# An antibody Fv against a helical face of a YlbF family regulator

A tryptophan stands out from a helix of the target, a YlbF family regulator from a Deltaproteobacteria bacterium. Around it lie methionines, glutamates, a lysine and a glycine, which make the surface partly oily and partly charged. All structures and binding outcomes here come from computational prediction, not from measurement.

Target sequence: MTSQDILEKVAKSMVAAGIYKDAQTAIQALAVEQIERKIAAYRKQVQKFERKYNHTLEEHSRLLEGKASMEDEEEWMEWKGAVVMLEAWQRALQELLNGAS

Starting Fv: VH: DVQLQESGPSLVKPSQTLSLTCSVTGDSITSGVWSWIRKFPGNRLEYMGYVDDLGNTYYNPSLKSRISITRDTSKNQYYLDLNSVTTEDTATYYCANLRKDYWGQGTLVTVSA VL: DIVLTQSPATLSVTPGNSVSLSCRASQSVIAFLHWYQQKSHESPRLLIKATDERASGIPSRFSGSGSGTDFTLSINSVETEDFGMYFCQQLYNDLRTFGGGTKLEIK

Modelled complex:
């Protein structure tokens, strides 16, 4: 059973249950919901670091230049990863909603 | 100025142990992660493993139980031992601290009868 | 295991032109992808860390982009000193895998 077959089966079940009017709407809603969960998780992680330091990653990088400890660099990588993935998922959401992909 | 320098034999016979030393000046090996990397003929790089600031090690599974990385903090040196070498272990060997972009000059080790 | 596939294997370019080098990972490495340059008879030099952060002293003609599994190193207006090997490396896990490299050579 392909990934597309699984999605279609789930979507048909949701239509049959009266949750969505058709399978295409159901599939888009499932995709949006998963993307929004990813965005929320990464946004929370970015906000954790921004609250801890009261500045952005860009400012943090400048402050660490040439003097980061090993722990500073590990934390920086975690923060950078969250920023990059947040932006990637936000772009994915925009592309899905615009239908431009 | 931080300097890393590999030293050891340039020629090793098959089935012997390849042993290299990385001497570090200008920084302490008790801070950070200290790696061995090798470059094969044909320009392929392989990450071999590391020893960290607590003395913990990581070894690339492809090298299995053949590899050992150790250190001597009083000499500010760390070491590579690669057992049971074959001609396929012929490579330029680098010691490095990747986070700070410190690299040795590299030392070519040829494994040949 | 994480495999990094670099393409093309060789890229011939006339100085002054711009190029893009590809690195694709077999699974997501998030943003933990570094780019190195290695010229003949030299040790590798870090160009870009964490997808798009230029290392200290690296000219602005070098830039990185991507996320997850698909990453690009761009060199705007290639200079004669840029010819050599380019490697990507993932630091998502301790395997710290290198890609197979792209040779940048004069056309």
């Amino acid at each position: 059973m392909t990934s597309q077959d699984i999605l279609e089966k789930v979507a048909k079940s949701m239509v049959a249950a009266g949750i969505y009017k058709d399978a295409q709407t159901a599939i888009q809603a499932l995709a949006v919901e998963q993307i929004e969960r990813k965005i929320a998780a990464y946004r929370k992680q970015v906000q954790k670091f921004e609250r801890k330091y009261n500045h952005t990653l860009e400012e943090h990088s400048r402050l660490l230049e040439g003097k980061a400890s090993m722990e500073d660099e590990e934390e920086w990588m975690e923060w950078k990863g969250a920023v990059v993935m947040l932006e990637a998922w936000q772009r994915a959401l925009q592309e899905l909603l615009n239908g431009a992909s | 100025d931080v300097q890393l320098q590999e030293s050891g034999p340039s020629l090793v016979k098959p089935s012997q142990t390849l042993s290299l030393t990385c001497s570090v000046t200008g920084d302490s090996i008790t801070s950070g992660v200290w790696s061995w990397i090798r470059k094969f003929p044909g320009n392929r790089l392989e990450y071999m493993g590391y020893v960290d600031d607590l003395g913990n090690t990581y070894y690339n599974p492809s090298l299995k139980s053949r590899i050992s990385i150790t250190r001597d903090t009083s000499k500010n040196q760390y070491y590579l031992d690669l057992n049971s070498v074959t001609t396929e272990d012929t490579a330029t060997y680098y010691c490095a601290n990747l986070r700070k972009d410190y690299w040795g000059q590299g030392t070519l080790v040829t494994v040949s009868a | 295991d994480i495999v990094l596939t670099q393409s093309p294997a060789t890229l011939s370019v006339t100085p002054g032109n711009s190029v893009s080098l590809s690195c694709r990972a077999s699974q997501s490495v998030i943003a933990f992808l570094h780019w190195y340059q290695q010229k003949s008879h030299e040790s590798p030099r870090l160009l870009i860390k964490a997808t798009d952060e230029r290392a200290s002293g690296i000219p602005s003609r070098f830039s990185g982009s991507g996320s997850g599994t698909d990453f690009t190193l761009s060199i705007n207006s290639v200079e004669t000193e840029d010819f050599g090997m380019y490697f990507c490396q993932q630091l998502y896990n301790d395997l710290r895998t290198f890609g197979g490299g792209t040779k940048l050579e004069i056309k």

Binder residues carry H: for the heavy chain or L: for the light chain, and target residues have no prefix. Numbering is sequential along each chain, not by an antibody scheme.

In the starting model, CDR-L2 sits against Trp76, Met77 and Lys80, while CDR-L1 reaches along the helix to Gly81, Val84 and Met85. The heavy chain meets Met70 and Glu74. Each candidate is made from the working design, the best so far, and compared with it.

## The glutamates and the light-chain loops

The first candidate combines H:G55E and L:F32R. H:Gly55, in CDR-H2, has no lasting contact with the target, whereas L:Phe32, in CDR-L1, rests against Met77 and Gly81. The pair is computed to be favorable and enters the working design.

L:Arg32 keeps the Met77 contact and forms a salt bridge with Glu74. H:Arg99 moves from Glu74 to Glu73 and gains a hydrogen bond to the Ala68 backbone, while H:Asp53 eases away from Met70. Giving each glutamate its own arginine plausibly explains the gain, although H:Glu55, which makes no steady contact, may also contribute.

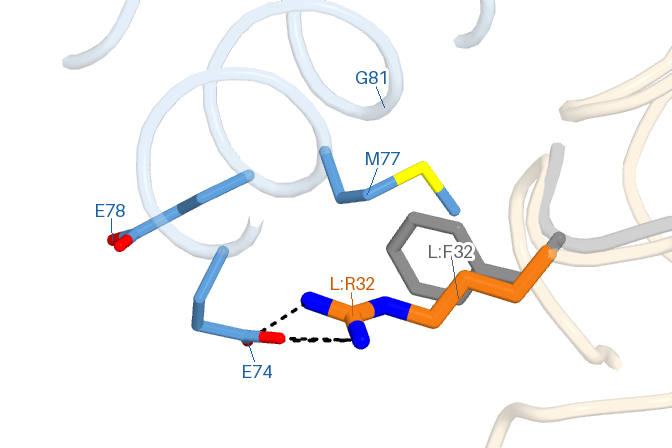
L:F32R near Glu74, Met77, Glu78 and Gly81, with the old side chain gray, the new one orange and target residues blue. Only one of the repeated predictions is pictured each time, with dashes for its possible hydrogen bonds; the text counts only contacts that most of the models share.

Next come H:R99M, L:A50F and L:E53F. H:Arg99, in CDR-H3, holds Glu73, Ala68 and Met70. In CDR-L2, L:Ala50 touches Trp76 and Met77, and L:Glu53 lies against Trp76 while pairing with Lys80. This candidate is predicted to bind far more weakly, and no reliable placement emerges. Lost salt bridges or crowding by the new rings could each be responsible.

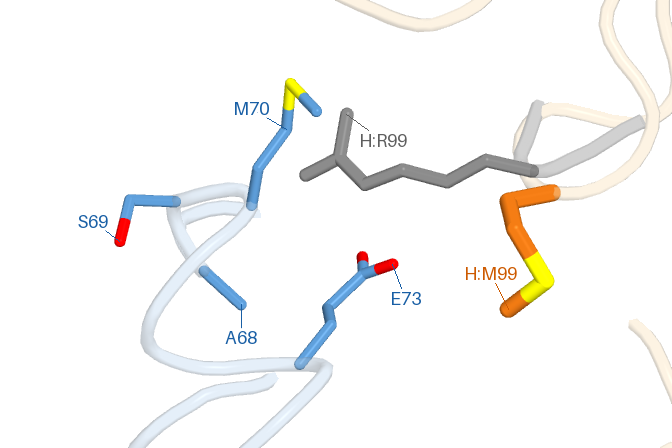
H:R99M overlaid on the earlier pose, near Ala68, Ser69, Met70 and Glu73.

L:D52K reverses the charge of a CDR-L2 residue that forms a salt bridge with Lys80. On its own, it is computed to be strongly unfavorable, leaving the binding geometry uncertain. The likely reason is that attraction to Lys80 becomes repulsion between lysines.

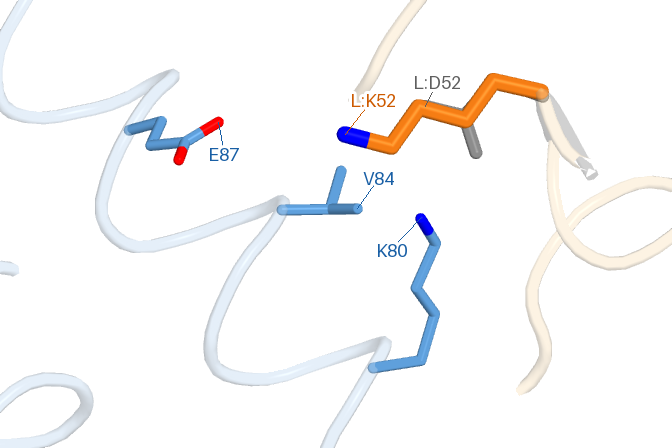
L:D52K overlaid on the earlier pose, near Lys80, Val84 and Glu87.

L:I30S shortens the CDR-L1 side chain that covers Gly81 and Met85. Predicted binding is much weaker, with no dependable pose. Glycine leaves an opening on a helix surface that a partner's hydrophobic side chain can fill. Serine is probably too small and polar to do so while also reaching Met85.

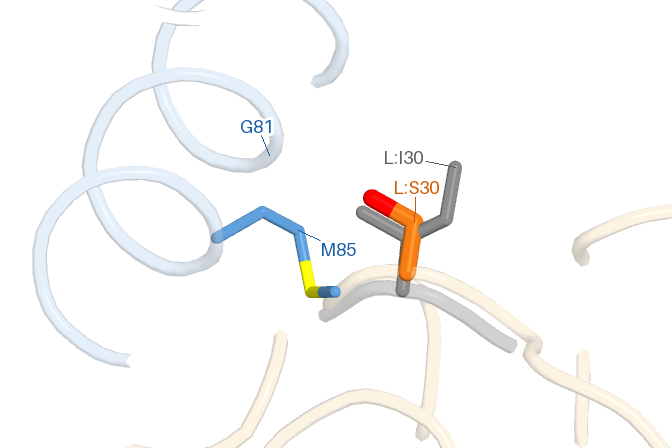
L:I30S beside Gly81 and Met85.

Another candidate pairs H:G32F with L:A31V. H:Gly32, in CDR-H1, only grazes Met70, and L:Ala31 contacts Val84. The combination is computed to be unfavorable and is set aside.

H:Phe32 does settle against Met70, and L:Val31 touches Lys80 and Gly81 as well as Val84. However, L:Glu53 loses its close packing with Lys80. Valine may disturb that arrangement, but its effect cannot be separated from the phenylalanine's. Added contact does not guarantee a better fit.

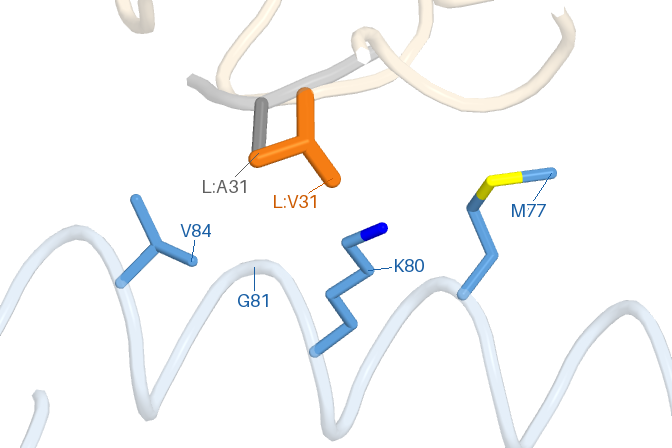
L:A31V among Met77, Lys80, Gly81 and Val84.

H:R99Y and L:A31R replace the arginine that pairs with Glu73 and the alanine next to Val84. Together they are predicted to bind far more weakly, and the model cannot place the Fv with confidence. Tyrosine cannot supply the salt bridge, and a long cation at L:31 may clash with or repel Lys80.

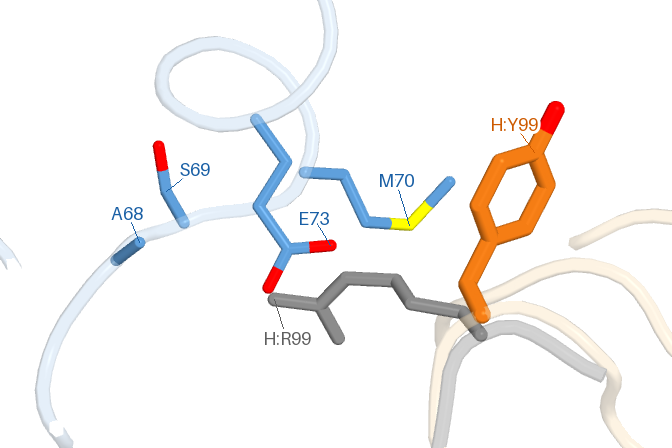
H:R99Y overlaid on the earlier pose, near Ala68, Ser69, Met70 and Glu73.

Within CDR-L1, a candidate carries L:V29R, L:I30D and L:R32Y. L:Val29 has no steady target contact, L:Ile30 covers Gly81 and Met85, and L:Arg32 meets Glu74 and Met77. The set is computed to be highly unfavorable, without a settled pose. It puts a charge on a hydrophobic patch and removes the partner of Glu74, and either could hurt.

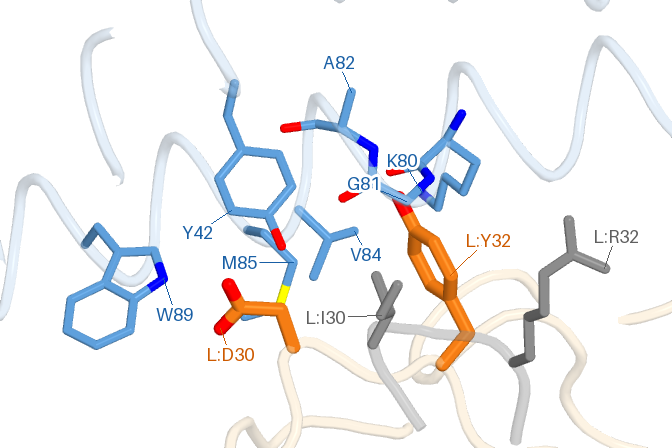
L:R32Y and L:I30D overlaid on the earlier pose, with nearby residues including Lys80, Gly81, Val84 and Met85.

## The heavy chain beside Met70

H:D53Y enlarges a CDR-H2 residue that now just brushes Met70. The candidate is predicted to bind much more weakly and has no trustworthy placement. So faint a contact does not explain the loss, though the ring may be too bulky or the aspartate may support the loop's shape.

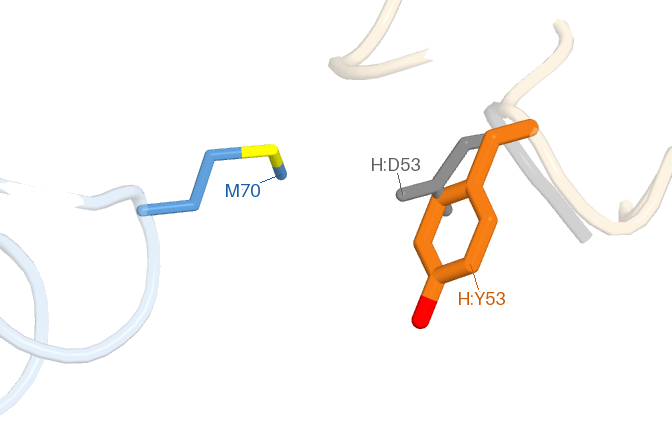
H:D53Y overlaid on the earlier pose, near Met70.

H:V33N makes a CDR-H1 residue polar where valine lightly touches Met70. This substitution is computed to be strongly unfavorable. H:Asn33 lies against Glu74 and hydrogen-bonds to it, but the whole pose shifts. The new bond apparently does not compensate for leaving the earlier arrangement, which may prefer a nonpolar residue here.

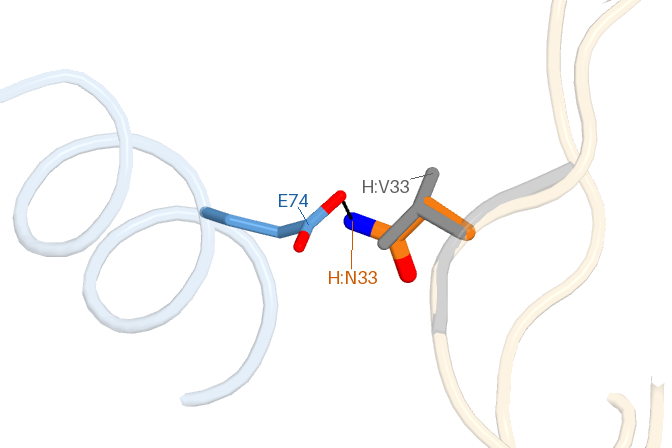
H:V33N near Glu74, with the earlier binder overlaid on the new pose.

## From Trp76 to Met85

L:D52Y and L:E53W put aromatic rings in place of both acidic partners of Lys80, with L:Glu53 also a neighbor of Trp76. The prediction is for far weaker binding, with no clear docking arrangement. Rings can interact with lysine and tryptophan, but these seem to be poor replacements for the salt bridges.

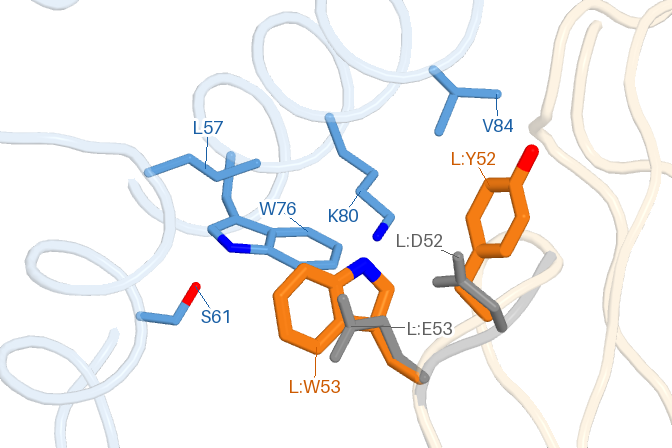
L:E53W and L:D52Y overlaid on the earlier pose, with nearby residues including Trp76, Lys80 and Val84.

L:I30Y, L:A31L and L:H34W all add bulk to CDR-L1. The original residues respectively cover Gly81 and Met85, touch Val84 and skim Met77. The combination is computed to be very unfavorable, and its pose is unresolved. Overcrowding against the helix is plausible, though no single substitution can be blamed.

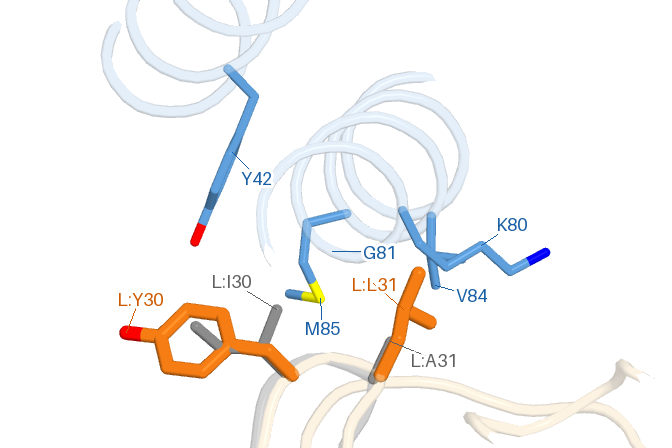
L:I30Y and L:A31L overlaid on the earlier pose, near Tyr42, Lys80, Gly81, Val84 and Met85.

## CDR-H1 and the neighboring loops

H:G32D adds a short acidic side chain where glycine scarcely reaches Met70. This candidate is predicted to bind more tightly and becomes the working design. H:Asp32 now rests against Met70. Methionine offers no charged partner, so the benefit may come from shaping or steadying the loop once its flexible glycine is replaced.

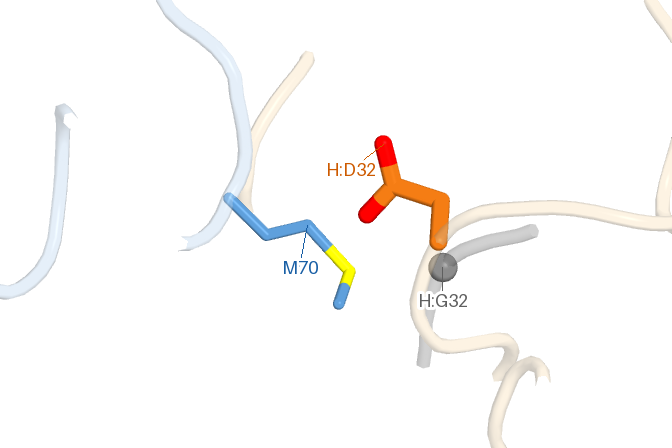
H:G32D beside Met70.

H:D32N, H:R99E and L:A31S then alter the new Met70 neighbor, the arginine holding Glu73 and Ala68, and the alanine at Val84. They are computed to be strongly unfavorable, yielding no credible pose. Charge reversal at H:99 is the leading suspect because it sets glutamate against Glu73, but it is not tested alone.

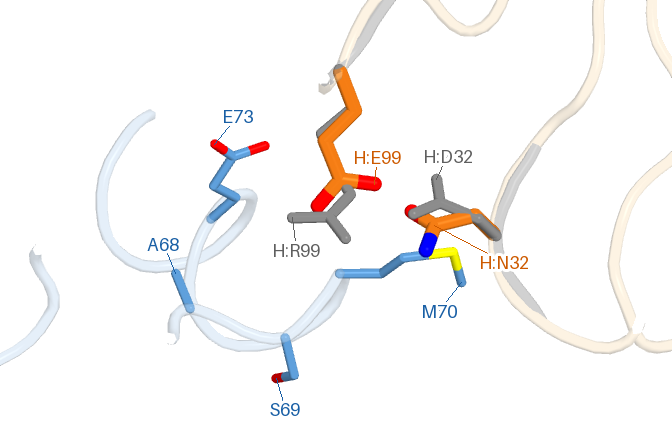
H:R99E and H:D32N overlaid on the earlier pose, near Ala68, Ser69, Met70 and Glu73.

H:D32N by itself removes the charge from the residue resting on Met70. Predicted binding is essentially unchanged, so aspartate stays. H:Asn32 makes only glancing contact with Met70, which suggests that neither the charge nor close contact is essential. It also points to the other substitutions as the source of the preceding loss.

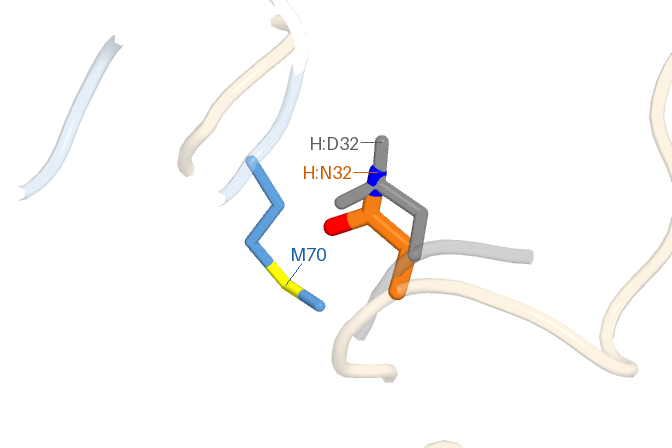
H:D32N beside Met70.

A further candidate joins H:D32Y with L:A50S and L:E53S. H:Asp32 touches Met70, L:Ala50 meets Trp76 and Met77, and L:Glu53 contacts Trp76 and Lys80. It is predicted to bind far more weakly, and its orientation is uncertain. The serines probably offer less to the hydrophobic surface and give up a salt bridge, while the tyrosine's share is unknown.

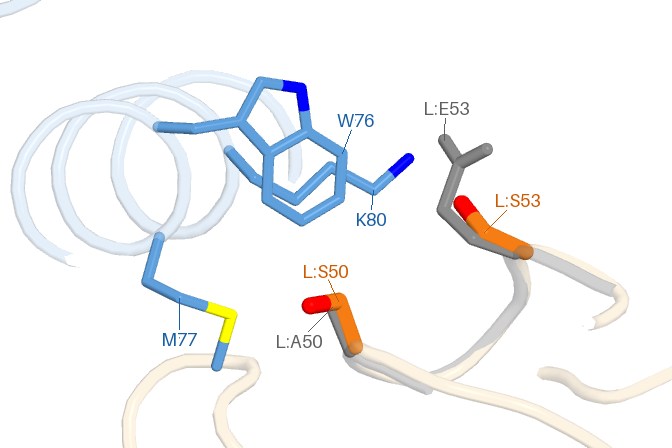
L:A50S and L:E53S overlaid on the earlier pose, near Trp76, Met77 and Lys80.

H:D32E lengthens the acid next to Met70 by one carbon. The substitution is computed to be about neutral and is not adopted. H:Glu32 only grazes Met70. Since aspartate, asparagine and glutamate fare alike, the Met70 contact does not explain the advantage over glycine, and an effect on the loop remains possible.

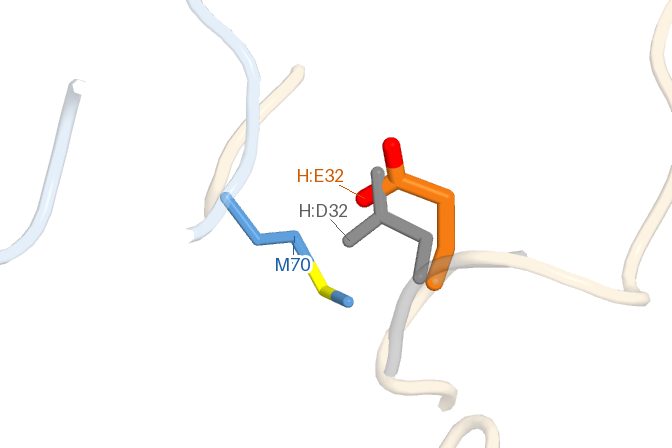
H:D32E beside Met70.

## The rim of the interface

H:V33L arrives with H:L54S and L:D94E. H:Val33 has marginal contact with Met70, while H:Leu54 in CDR-H2 and L:Asp94 in CDR-L3 have no steady target partners. The candidate is predicted to bind more tightly, and all three substitutions join the working design.

H:Leu33 nestles against Met70, whereas H:Ser54 and L:Glu94 still make no lasting contact. Leucine's longer hydrophobic reach is a reasonable explanation, consistent with the poor result for asparagine, but no candidate isolates it.

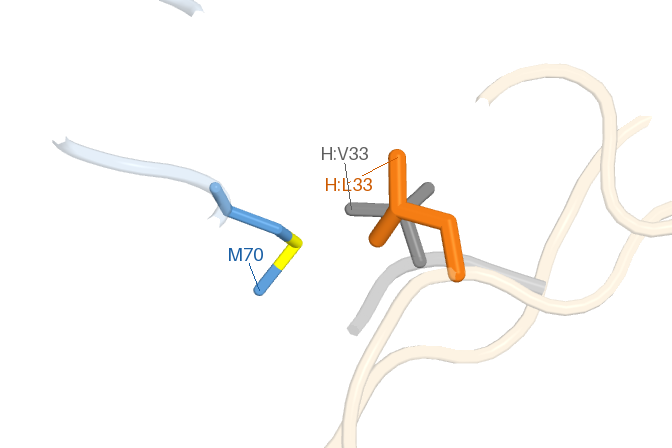
H:V33L beside Met70.

L:Y92H and L:N93T change CDR-L3 residues that have no regular contact with the target. Their computed effect is neutral, and the working design stays as it is. Neither new side chain engages the target, which probably explains the indifference.

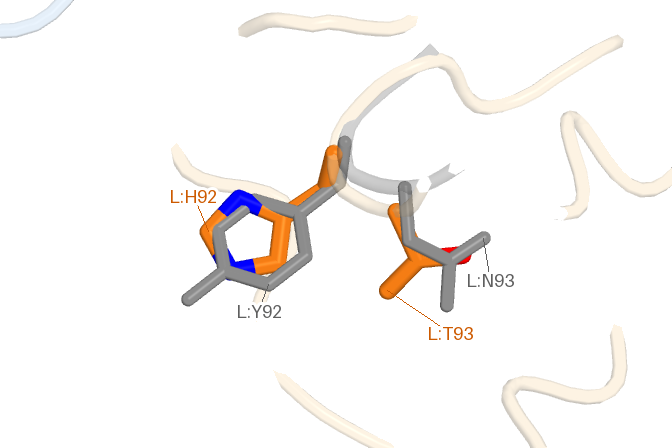
L:Y92H and L:N93T, with no target residue close enough to be drawn.

## What this surface asks of a binder

The best design overall carries H:G32D, H:V33L, H:L54S, H:G55E, L:F32R and L:D94E. It is predicted to bind much more tightly than the starting Fv, and its modelled interface is moderately confident.

Final Fv: VH: DVQLQESGPSLVKPSQTLSLTCSVTGDSITSDLWSWIRKFPGNRLEYMGYVDDSENTYYNPSLKSRISITRDTSKNQYYLDLNSVTTEDTATYYCANLRKDYWGQGTLVTVSA VL: DIVLTQSPATLSVTPGNSVSLSCRASQSVIARLHWYQQKSHESPRLLIKATDERASGIPSRFSGSGSGTDFTLSINSVETEDFGMYFCQQLYNELRTFGGGTKLEIK

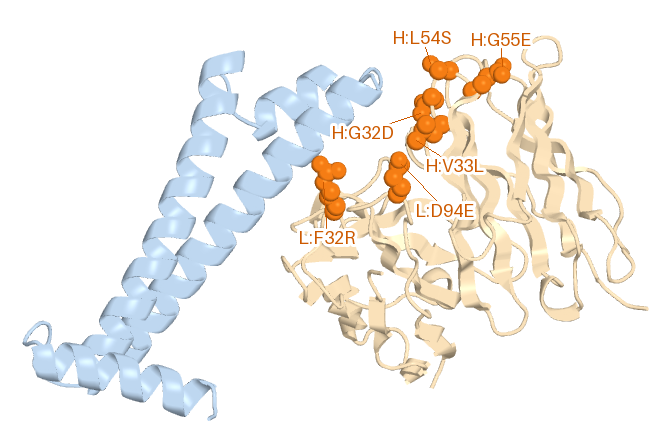
The final complex, with the target pale blue, the binder pale orange and side chains that differ from the start as orange spheres.

The predictions favor matching the charges along the helix. Arginine at L:32 meets Glu74, while arginine at H:99 meets Glu73 and the Ala68 backbone. In the final model, the framework residue L:Lys49 also pairs with Glu73. Lys80 calls for acids at L:52 and L:53, with the most direct evidence for L:Asp52.

They also favor hydrophobic side chains of measured size: isoleucine at L:30 over Gly81 and Met85, leucine at H:33 against Met70, and alanines at L:31 and L:50 beside Val84 and the Trp76–Met77 surface. Aspartate, asparagine and glutamate serve about equally at H:32.

The predictions argue against lysine at L:52, serine at L:30, asparagine at H:33 and tyrosine at H:53, each unfavorable alone. Combinations that replace H:Arg99 or L:Glu53, or that add bulk to the closely fitted light-chain loops, are also best avoided.